An arginine stands at the heart of this site, ringed by acidic side chains from the binder. The target is 4'-phosphopantetheinyl transferase psf-1 from Blastopirellula, shown as a sequence that may be only one domain of the protein. Enzymes of this family attach a phosphopantetheine arm to carrier proteins.

Target sequence: MIRLPEARGSRLAPLTGMSAEALHLWSIPLRAGKSQVAQLRAVLSASEREKADSFLLEAQTVRYTICRGAVRQILAEYLQLSPNQLALTTGEFGKPLLEHRDSIWFNVSHSGDLAVLAVSTIGEVGVDIEQVRQIRGLSRMIDRCLAPYERPEVLRLPSAEQDRQFLRYWTHKEAYLKTFGVGIRRPLEKLEIDLSAPPARRVIDHGDRSAQERSASITEFCPAEGYVGAISVCGSIPAEIAAQAWVGGRFRAQRVG

The binder is a 91-residue helical miniprotein.

Starting binder sequence: DIEEIKKQLKKLAKNSENEEQAKFTLEILLNLADALAKELKKEGKKDVDEDEIDDVLDDAEYFDMRYNKSGDPELFESFKKVVKKFMEFVL

Modelled complex:
Amino acid sequence: MIRLPEARGSRLAPLTGMSAEALHLWSIPLRAGKSQVAQLRAVLSASEREKADSFLLEAQTVRYTICRGAVRQILAEYLQLSPNQLALTTGEFGKPLLEHRDSIWFNVSHSGDLAVLAVSTIGEVGVDIEQVRQIRGLSRMIDRCLAPYERPEVLRLPSAEQDRQFLRYWTHKEAYLKTFGVGIRRPLEKLEIDLSAPPARRVIDHGDRSAQERSASITEFCPAEGYVGAISVCGSIPAEIAAQAWVGGRFRAQRVG
Amino acid sequence: DIEEIKKQLKKLAKNSENEEQAKFTLEILLNLADALAKELKKEGKKDVDEDEIDDVLDDAEYFDMRYNKSGDPELFESFKKVVKKFMEFVL
Repeated sequence: MIRLPEARGSRLAPLTGMSAEALHLWSIPLRAGKSQVAQLRAVLSASEREKADSFLLEAQTVRYTICRGAVRQILAEYLQLSPNQLALTTGEFGKPLLEHRDSIWFNVSHSGDLAVLAVSTIGEVGVDIEQVRQIRGLSRMIDRCLAPYERPEVLRLPSAEQDRQFLRYWTHKEAYLKTFGVGIRRPLEKLEIDLSAPPARRVIDHGDRSAQERSASITEFCPAEGYVGAISVCGSIPAEIAAQAWVGGRFRAQRVG
Repeated sequence: DIEEIKKQLKKLAKNSENEEQAKFTLEILLNLADALAKELKKEGKKDVDEDEIDDVLDDAEYFDMRYNKSGDPELFESFKKVVKKFMEFVL
């Protein structure tokens, strides 16, 4: 299982020279000093700054600014653009997209004080992370979200382990659905995943699905201590997935991520 | 303080009309709503059905978790309905 590196200010090898069929993961801490937040705000679009300023709580403004600013910096390195020149748009069901696709796909997930960015040249990608926590109404969530064959795999565990196991299923299913940009229309209990199988894993969709959805493969990763995470790609998961911590706000030619 | 928590919930519920704001606001709304439910249970408020509050909060958790992943507008509308229902129970 891949474990994402912590952002400690150390320089890391750049990931921006992507080959065909590559998959990269970035960890993005959603805490930063005021100077760093101001630098990230400067790379946002005018509409993104307006959104940042519209939040009721400063903590919300800060998290949004860090997340969107880091995504712009990272993607701009792949595309050899200035971060504020990057054109982002929104798909029909809310998935952020590059306006001008150059065979690079991406997806973002956040939970707690962490975001993760997945970047792919293989095909469409979905990523999901969850901070492990006590799930309100876990029994009802299991019935609502897990396939019948999955439910015993959670319920037979000691109660202290059930929330984590449920979130492992949850993140796999959300990553799968995010790969295709679909909304609430896919019932989660109709998706079946065998977590005892080694990666790369496949989803069995007991409803209708396109041939593209059937080609998705899923692997699990550790975003940070106390988190679970899954990544799904249309295509084959490569044998090695490069991972890097985003260390903050340099636009210039230094090739750290 | 129940009244201060209610004021904060009303402000955040208004602020959740923007989808991008809603993604970051929902976690805070759920935490405040859960805190309010716990305080109401401690005070033994006689007009409040604890099982119905728990059912409403379970629905809010589900829609929050799903909305945070997709950004689907239909999930956001479902979440707003659940928050309104919760506010009716506690007001």

Structures and outcomes alike are computed: the verdict on each variant comes from a model's prediction, not from a laboratory measurement.

The central arginine is the target's R136. In the starting design, the binder's D34, D54 and D58 formed salt bridges with it, while L57 and E61 lay against it. To one side, the binder's F24 sat among the target's F55, Q60, R63, Y64 and H110. To the other, R66 and M65 covered the target's W170, with R66 also paired to E174. The site is therefore rich in positive charge, but has greasy patches and an acidic corner formed by D128, E130 and E174. Each step below changed the best design so far, called the baseline.

## Step 1: Q21E/M65G/K69A

Carrying Q21E/M65G/K69A, the binder was predicted to be impaired in binding relative to the baseline, which stayed as it was. In the baseline, Q21, in a loop, hydrogen-bonded to the target's S54 and touched F55. M65, on the third helix, lay against M141 and W170, and K69, one turn further along, formed salt bridges with D128 and E130. The variant's placement on the target was too uncertain for its new contacts to be read. Glycine has no side chain with which to cover W170, which may have contributed, but the three substitutions were not separated.

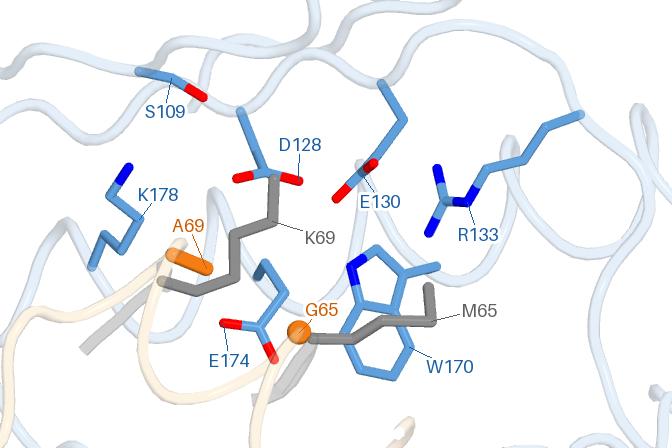
K69A and M65G, with the old side chains in gray, the new ones in orange, and the target's S109, D128, E130, R133, W170, E174 and K178 in blue. Dashes in these pictures mark polar contacts in a single prediction; some don't hold up in repeat predictions, and the text doesn't count them.

## Step 2: R66L

The R66L change was predicted to hurt binding, and the baseline was kept. R66, on the third helix, did two jobs: its long side chain lay along the target's W170 and L188, and its charge paired with E174. The leucine variant could not be placed with confidence, so its contacts remain unknown. Leucine is greasy enough for W170 but carries no charge to answer E174, a likely reason for the loss.

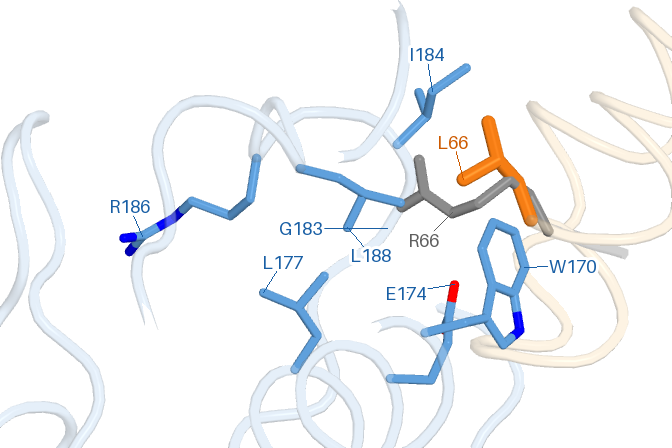
R66L, laid onto the earlier design's pose, with the target's W170, E174, L177, G183, I184, R186 and L188.

## Step 3: Q21D/K23E/K69D

The affinity of the Q21D/K23E/K69D variant was estimated to be higher than that of the baseline, and all three substitutions were carried forward. In the loop, D21 gave up the contacts with S54 and F55 for a salt bridge with the target's R68 and a hydrogen bond from its own backbone to K51. K23 had made little contact with H110; E23 bonded to H110 and paired with R68. On the third helix, K69 had been paired with D128 and E130, whereas D69 sat near those same acids and E174, an apparently unfavorable arrangement, though it hydrogen-bonded to W170. The new acids facing R68 offer a plausible reason for the gain, but no variant isolated them from K69D.

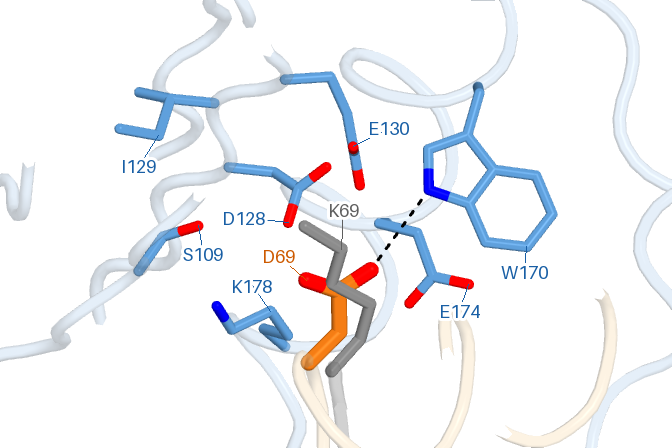
K69D, with the target's S109, D128, I129, E130, W170, E174 and K178.

## Step 4: D55F

The sequence containing D55F was predicted to bind the target more loosely, so D55 stayed. This third-helix aspartate formed a salt bridge with the target's R140. Phenylalanine still lay against R140, and the backbone at position 55 hydrogen-bonded to it, but the charge pairing was gone. Contacts from D21 to K51 and from E23 to R68 also disappeared. The likeliest local reason is that an aromatic ring did not make up for a lost negative charge beside an arginine.

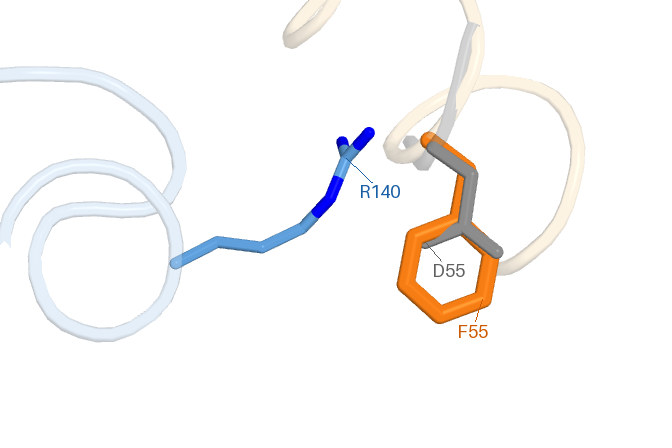
D55F, with the target's R140.

## Step 5: E61D

With the baseline as reference, E61D was predicted to lower affinity for the target, and it was not kept. E61, on the third helix, paired with the target's R133 and lay against R136. Aspartate has the same charge on a shorter side chain; it kept the salt bridge with R133 but lost the contact with R136. The shorter reach probably mattered, although the loop contacts of E19, D21 and E23 with K51, S54 and R68 were also rearranged.

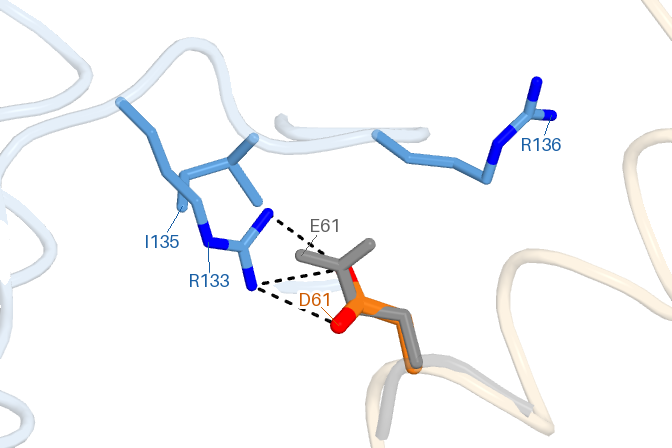
E61D, with the target's R133, I135 and R136.

## Step 6: T25V

Modeling suggested that, upon T25V, the binder lost affinity for the target, and the baseline was unchanged. T25, in the loop, hydrogen-bonded to the target's Q60. Valine is similar in size but has no hydroxyl, and it made no lasting contact. Salt bridges from E19 to K51 and from E23 to R68 were lost as well. The missing hydroxyl is a reasonable explanation, since Q60 was left without its polar partner.

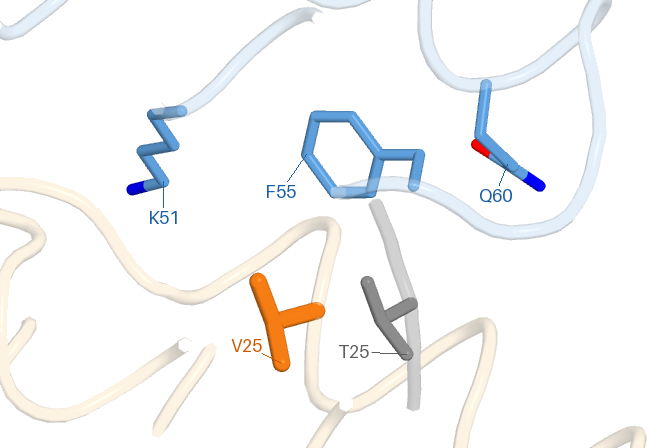
T25V, with the target's K51, F55 and Q60.

## Step 7: A22P

Carrying A22P, the binder was predicted to be improved in binding over the baseline, and P22 was carried forward. A22, in the loop between D21 and E23, had only a marginal contact with the target's K51, and P22 had none that lasted. Around it, D21 gained a salt bridge with K51 as E19 lost one, and L12 reached L57. These contacts do not clearly explain the result. Proline restricts a backbone, so a steadier loop is one possibility.

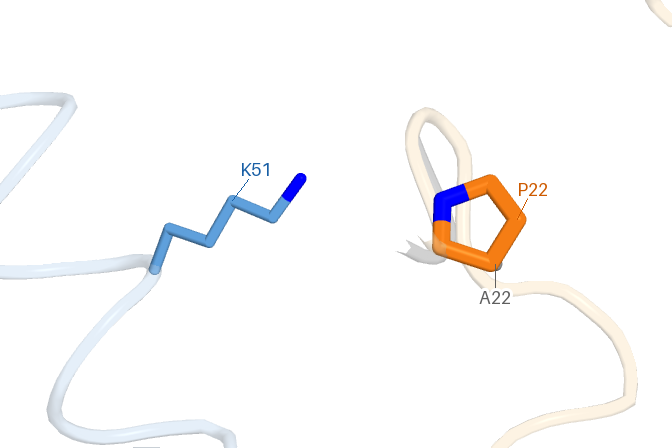
A22P, with the target's K51.

## Step 8: F24R

The F24R change was predicted to hurt binding badly, and F24 was retained. This loop phenylalanine lay among the target's R63, Y64, C67 and H110. Arginine left that group and hydrogen-bonded instead to the backbone of S54. E23 gained a salt bridge with K51, but L12 lost L57 and N15 lost L56. Replacing an aromatic ring with a positive charge in a neighborhood that already holds R63 probably accounts for much of the loss.

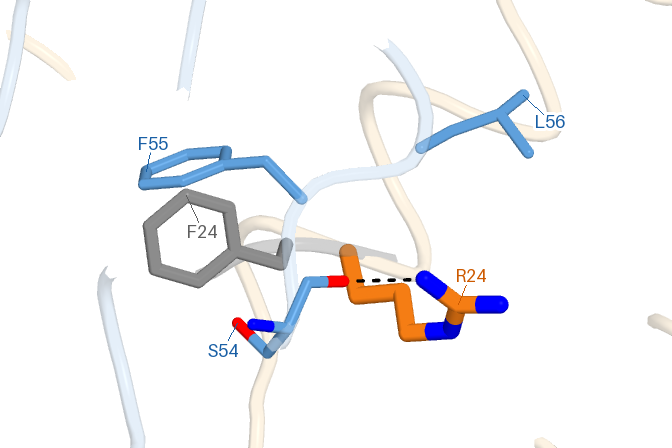
F24R, with the old binder laid onto the new pose, and the target's S54, F55 and L56.

## Step 9: E61Q

The E61Q variant's affinity for the target was estimated to be higher than that of the baseline, and Q61 was carried forward. E61 had paired with the target's R133, hydrogen-bonded to the backbone of R136 and lain against R136. Glutamine gave up the salt bridge but kept both contacts with R136. Elsewhere, R66 gained a hydrogen bond to the backbone of G183. Read with E61D, which kept the charge but lost the R136 contact, this suggests that reach at position 61 counted for more than charge.

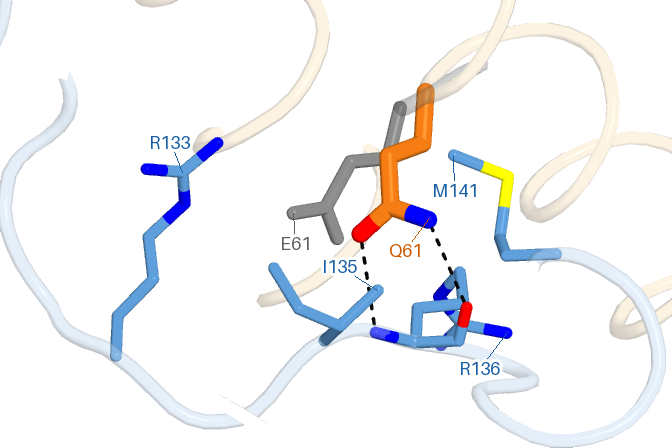
E61Q, with the target's R133, I135, R136 and M141.

## Step 10: N68W

The sequence containing N68W was predicted to bind the target much more loosely, and N68 stayed. This third-helix asparagine hydrogen-bonded to the target's H110, through both its side chain and its backbone. Tryptophan kept a hydrogen bond to H110 and spread over C67 and S109, so it made more local contact. Its neighbors paid for it: F24 lost C67, E23 lost its contact against H110, and N15 lost L56. The probable reason is bulk, with the large ring crowding out side chains that already fitted.

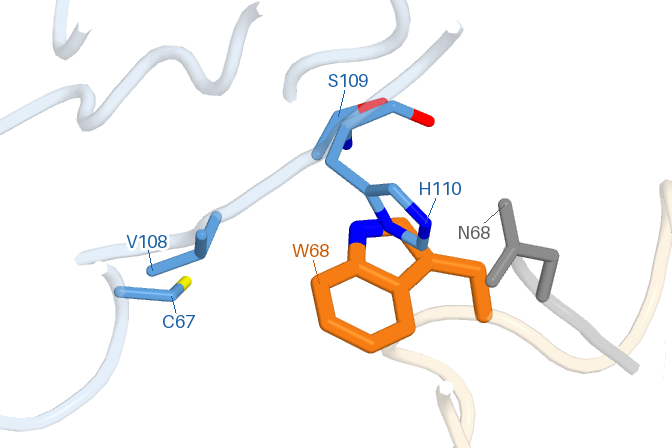
N68W, with the target's C67, V108, S109 and H110.

## Step 11: I28T

With the baseline as reference, I28T was predicted to lower affinity for the target, and it was dropped. I28, on the second helix, rested against the target's L57 and Q60. Threonine, smaller and more polar, kept only a faint contact with both. N68 also lost its hydrogen bonds to H110, and N15 its contact with L56. The loss of greasy surface facing L57 is the simplest explanation.

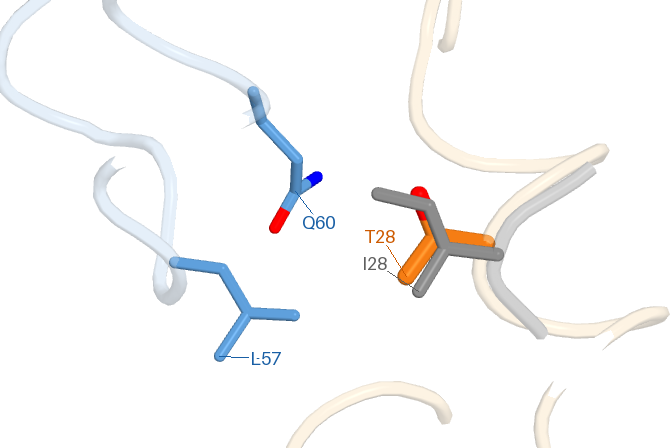
I28T, with the target's L57 and Q60.

## Step 12: F24R/D34E/E74F

Modeling suggested that, upon F24R/D34E/E74F, the binder lost a great deal of affinity for the target, and the baseline held. As in step 8, R24 left the target's R63, Y64, C67 and H110 for S54. On the second helix, D34 had a salt bridge with R136, while E34 made no lasting contact. On the fourth helix, E74 had been idle, and F74 lay against I184 and R185. F24R alone had already been predicted to be very damaging, so it probably contributed here; the shares of the other two are unknown.

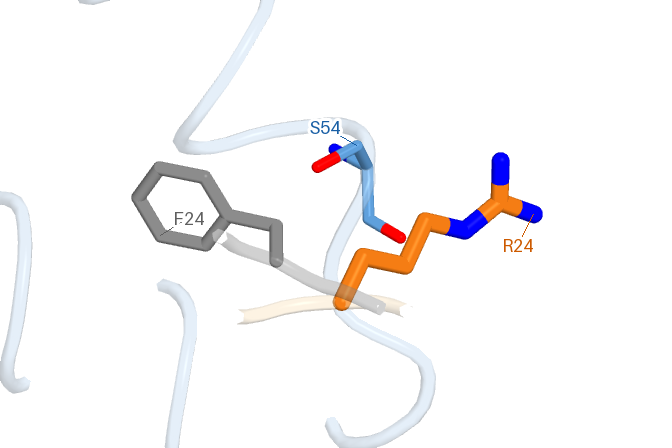
F24R, with the old binder laid onto the new pose, and the target's S54.

## Step 13: S70Q

Carrying S70Q, the binder was predicted to be impaired in binding relative to the baseline, so S70 remained. This small residue, near the end of the third helix, only grazed the target's F93, G94, K95 and G183. Glutamine gained hydrogen bonds to E174 and to the backbone of G183. Yet N68, two residues earlier, lost its hydrogen bonds to H110. The larger side chain may have cost more in its surroundings than it earned locally.

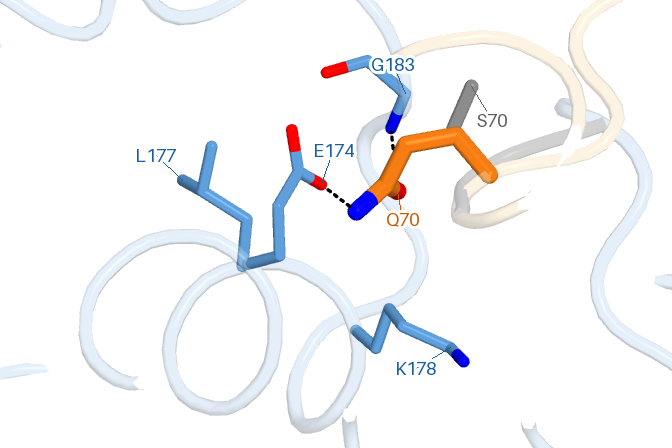
S70Q, with the target's E174, L177, K178 and G183.

## Step 14: D34S/D58E/M65I

The D34S/D58E/M65I change was predicted to hurt binding badly, and none of it was kept. D34 and D58 both had salt bridges with the target's R136. S34 kept only a hydrogen bond to it, while E58 still touched R136 but moved its salt bridge to R140, where D59 lost its own. I65 covered W170 much as M65 had. Weaker charge pairing at R136 is the likely common thread, though the substitutions were never tested apart.

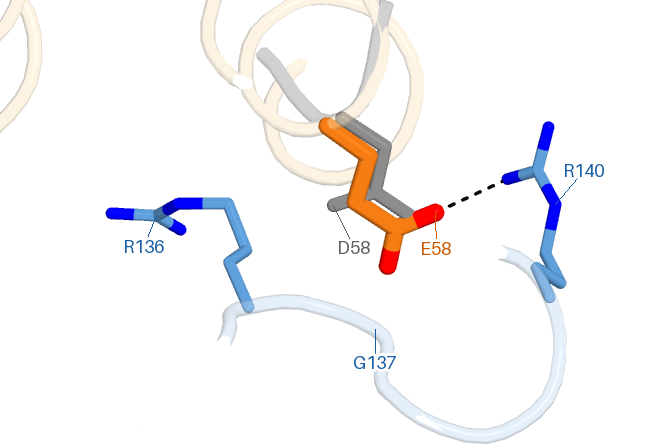
D58E, with the target's R136, G137 and R140.

## Step 15: F24R/G71L/E74F

The affinity of the F24R/G71L/E74F variant was estimated to be far lower than that of the baseline, which was left in place. The binder settled differently on the target. R24 again turned to S54, abandoning the aromatic and histidine contacts of F24. G71, in a loop, had brushed F93 and G94; L71 added only a slight contact with K51. F74 reached I184. The loss of F24's ring is again a probable contributor, but the blame cannot be divided.

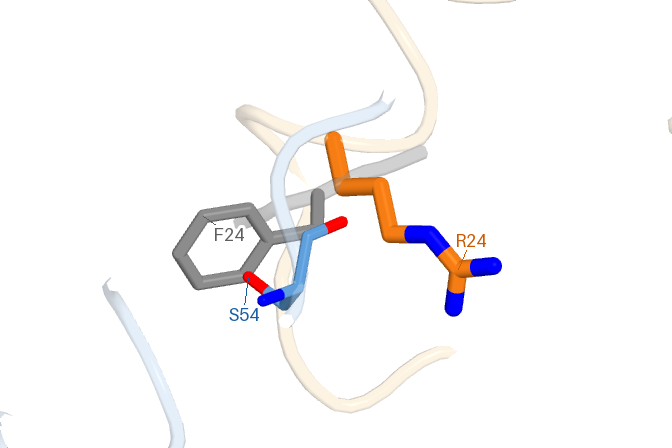
F24R, with the old binder laid onto the new pose, and the target's S54.

## Step 16: K11F

The sequence containing K11F was predicted to bind the target much more loosely, and K11 stayed. On the first helix, K11 lay against the target's L56, and F11 did the same. The local contact therefore does not explain so large a loss. Farther away, R66 lost I184 and N68 lost its hydrogen bonds to H110, but why a change on the first helix should accompany this is unclear.

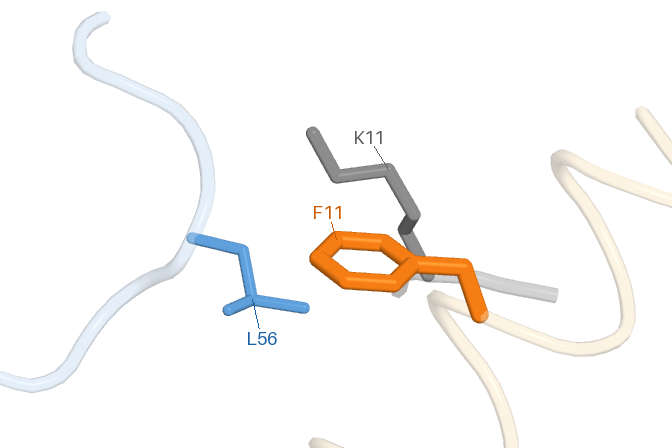
K11F, with the target's L56.

## The resulting design

The best design overall was the baseline set at step 9, carrying Q21D, A22P, K23E, E61Q and K69D. It was predicted to bind far better than the starting design.

Final binder sequence: DIEEIKKQLKKLAKNSENEEDPEFTLEILLNLADALAKELKKEGKKDVDEDEIDDVLDDAQYFDMRYNDSGDPELFESFKKVVKKFMEFVL

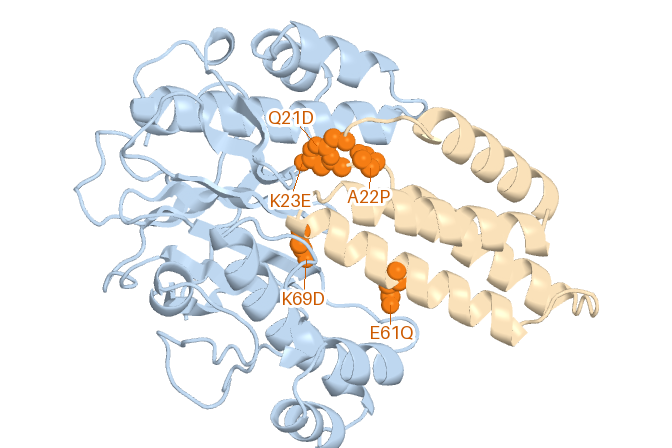
The whole final complex, with the target in pale blue, the binder in pale orange, and the side chains that differ from the start as orange spheres.

## What this target wants from a binder

The predictions favor a binder that meets the target's arginines with well-placed acids. D34, D54 and D58 gather around R136, and D55 and D59 serve the neighboring R140 and R144. Losing the acid at 55 was unfavorable by itself; changes at 34 and 58 appeared only in losing combinations, so their separate costs remain open. Charge is not the whole story, however. At position 61, glutamine was favored over glutamate, and glutamate over aspartate, which points to a side chain long enough to cover R136.

Position 24 calls for an aromatic residue among R63, Y64, C67 and H110; arginine there was strongly disfavored alone and appeared in two other poor combinations. Position 28 favors a greasy side chain against L57, position 25 a hydroxyl for Q60, and position 66 an arginine that can cover W170 while pairing with E174. Positions 68 and 70 favor the modest asparagine and serine over bulkier replacements, even when those add contacts of their own. Lysine is preferred to phenylalanine at position 11, for reasons the contacts leave open.

In the loop, acids at 21 and 23 suit K51 and R68, and proline was favored at 22. The acids arrived together with K69D, so their individual value is unproven, as is that of an aspartate so close to the target's own acids. The broader caution is to avoid judging a substitution by its new contacts alone: several that gained contacts were still predicted to weaken the whole.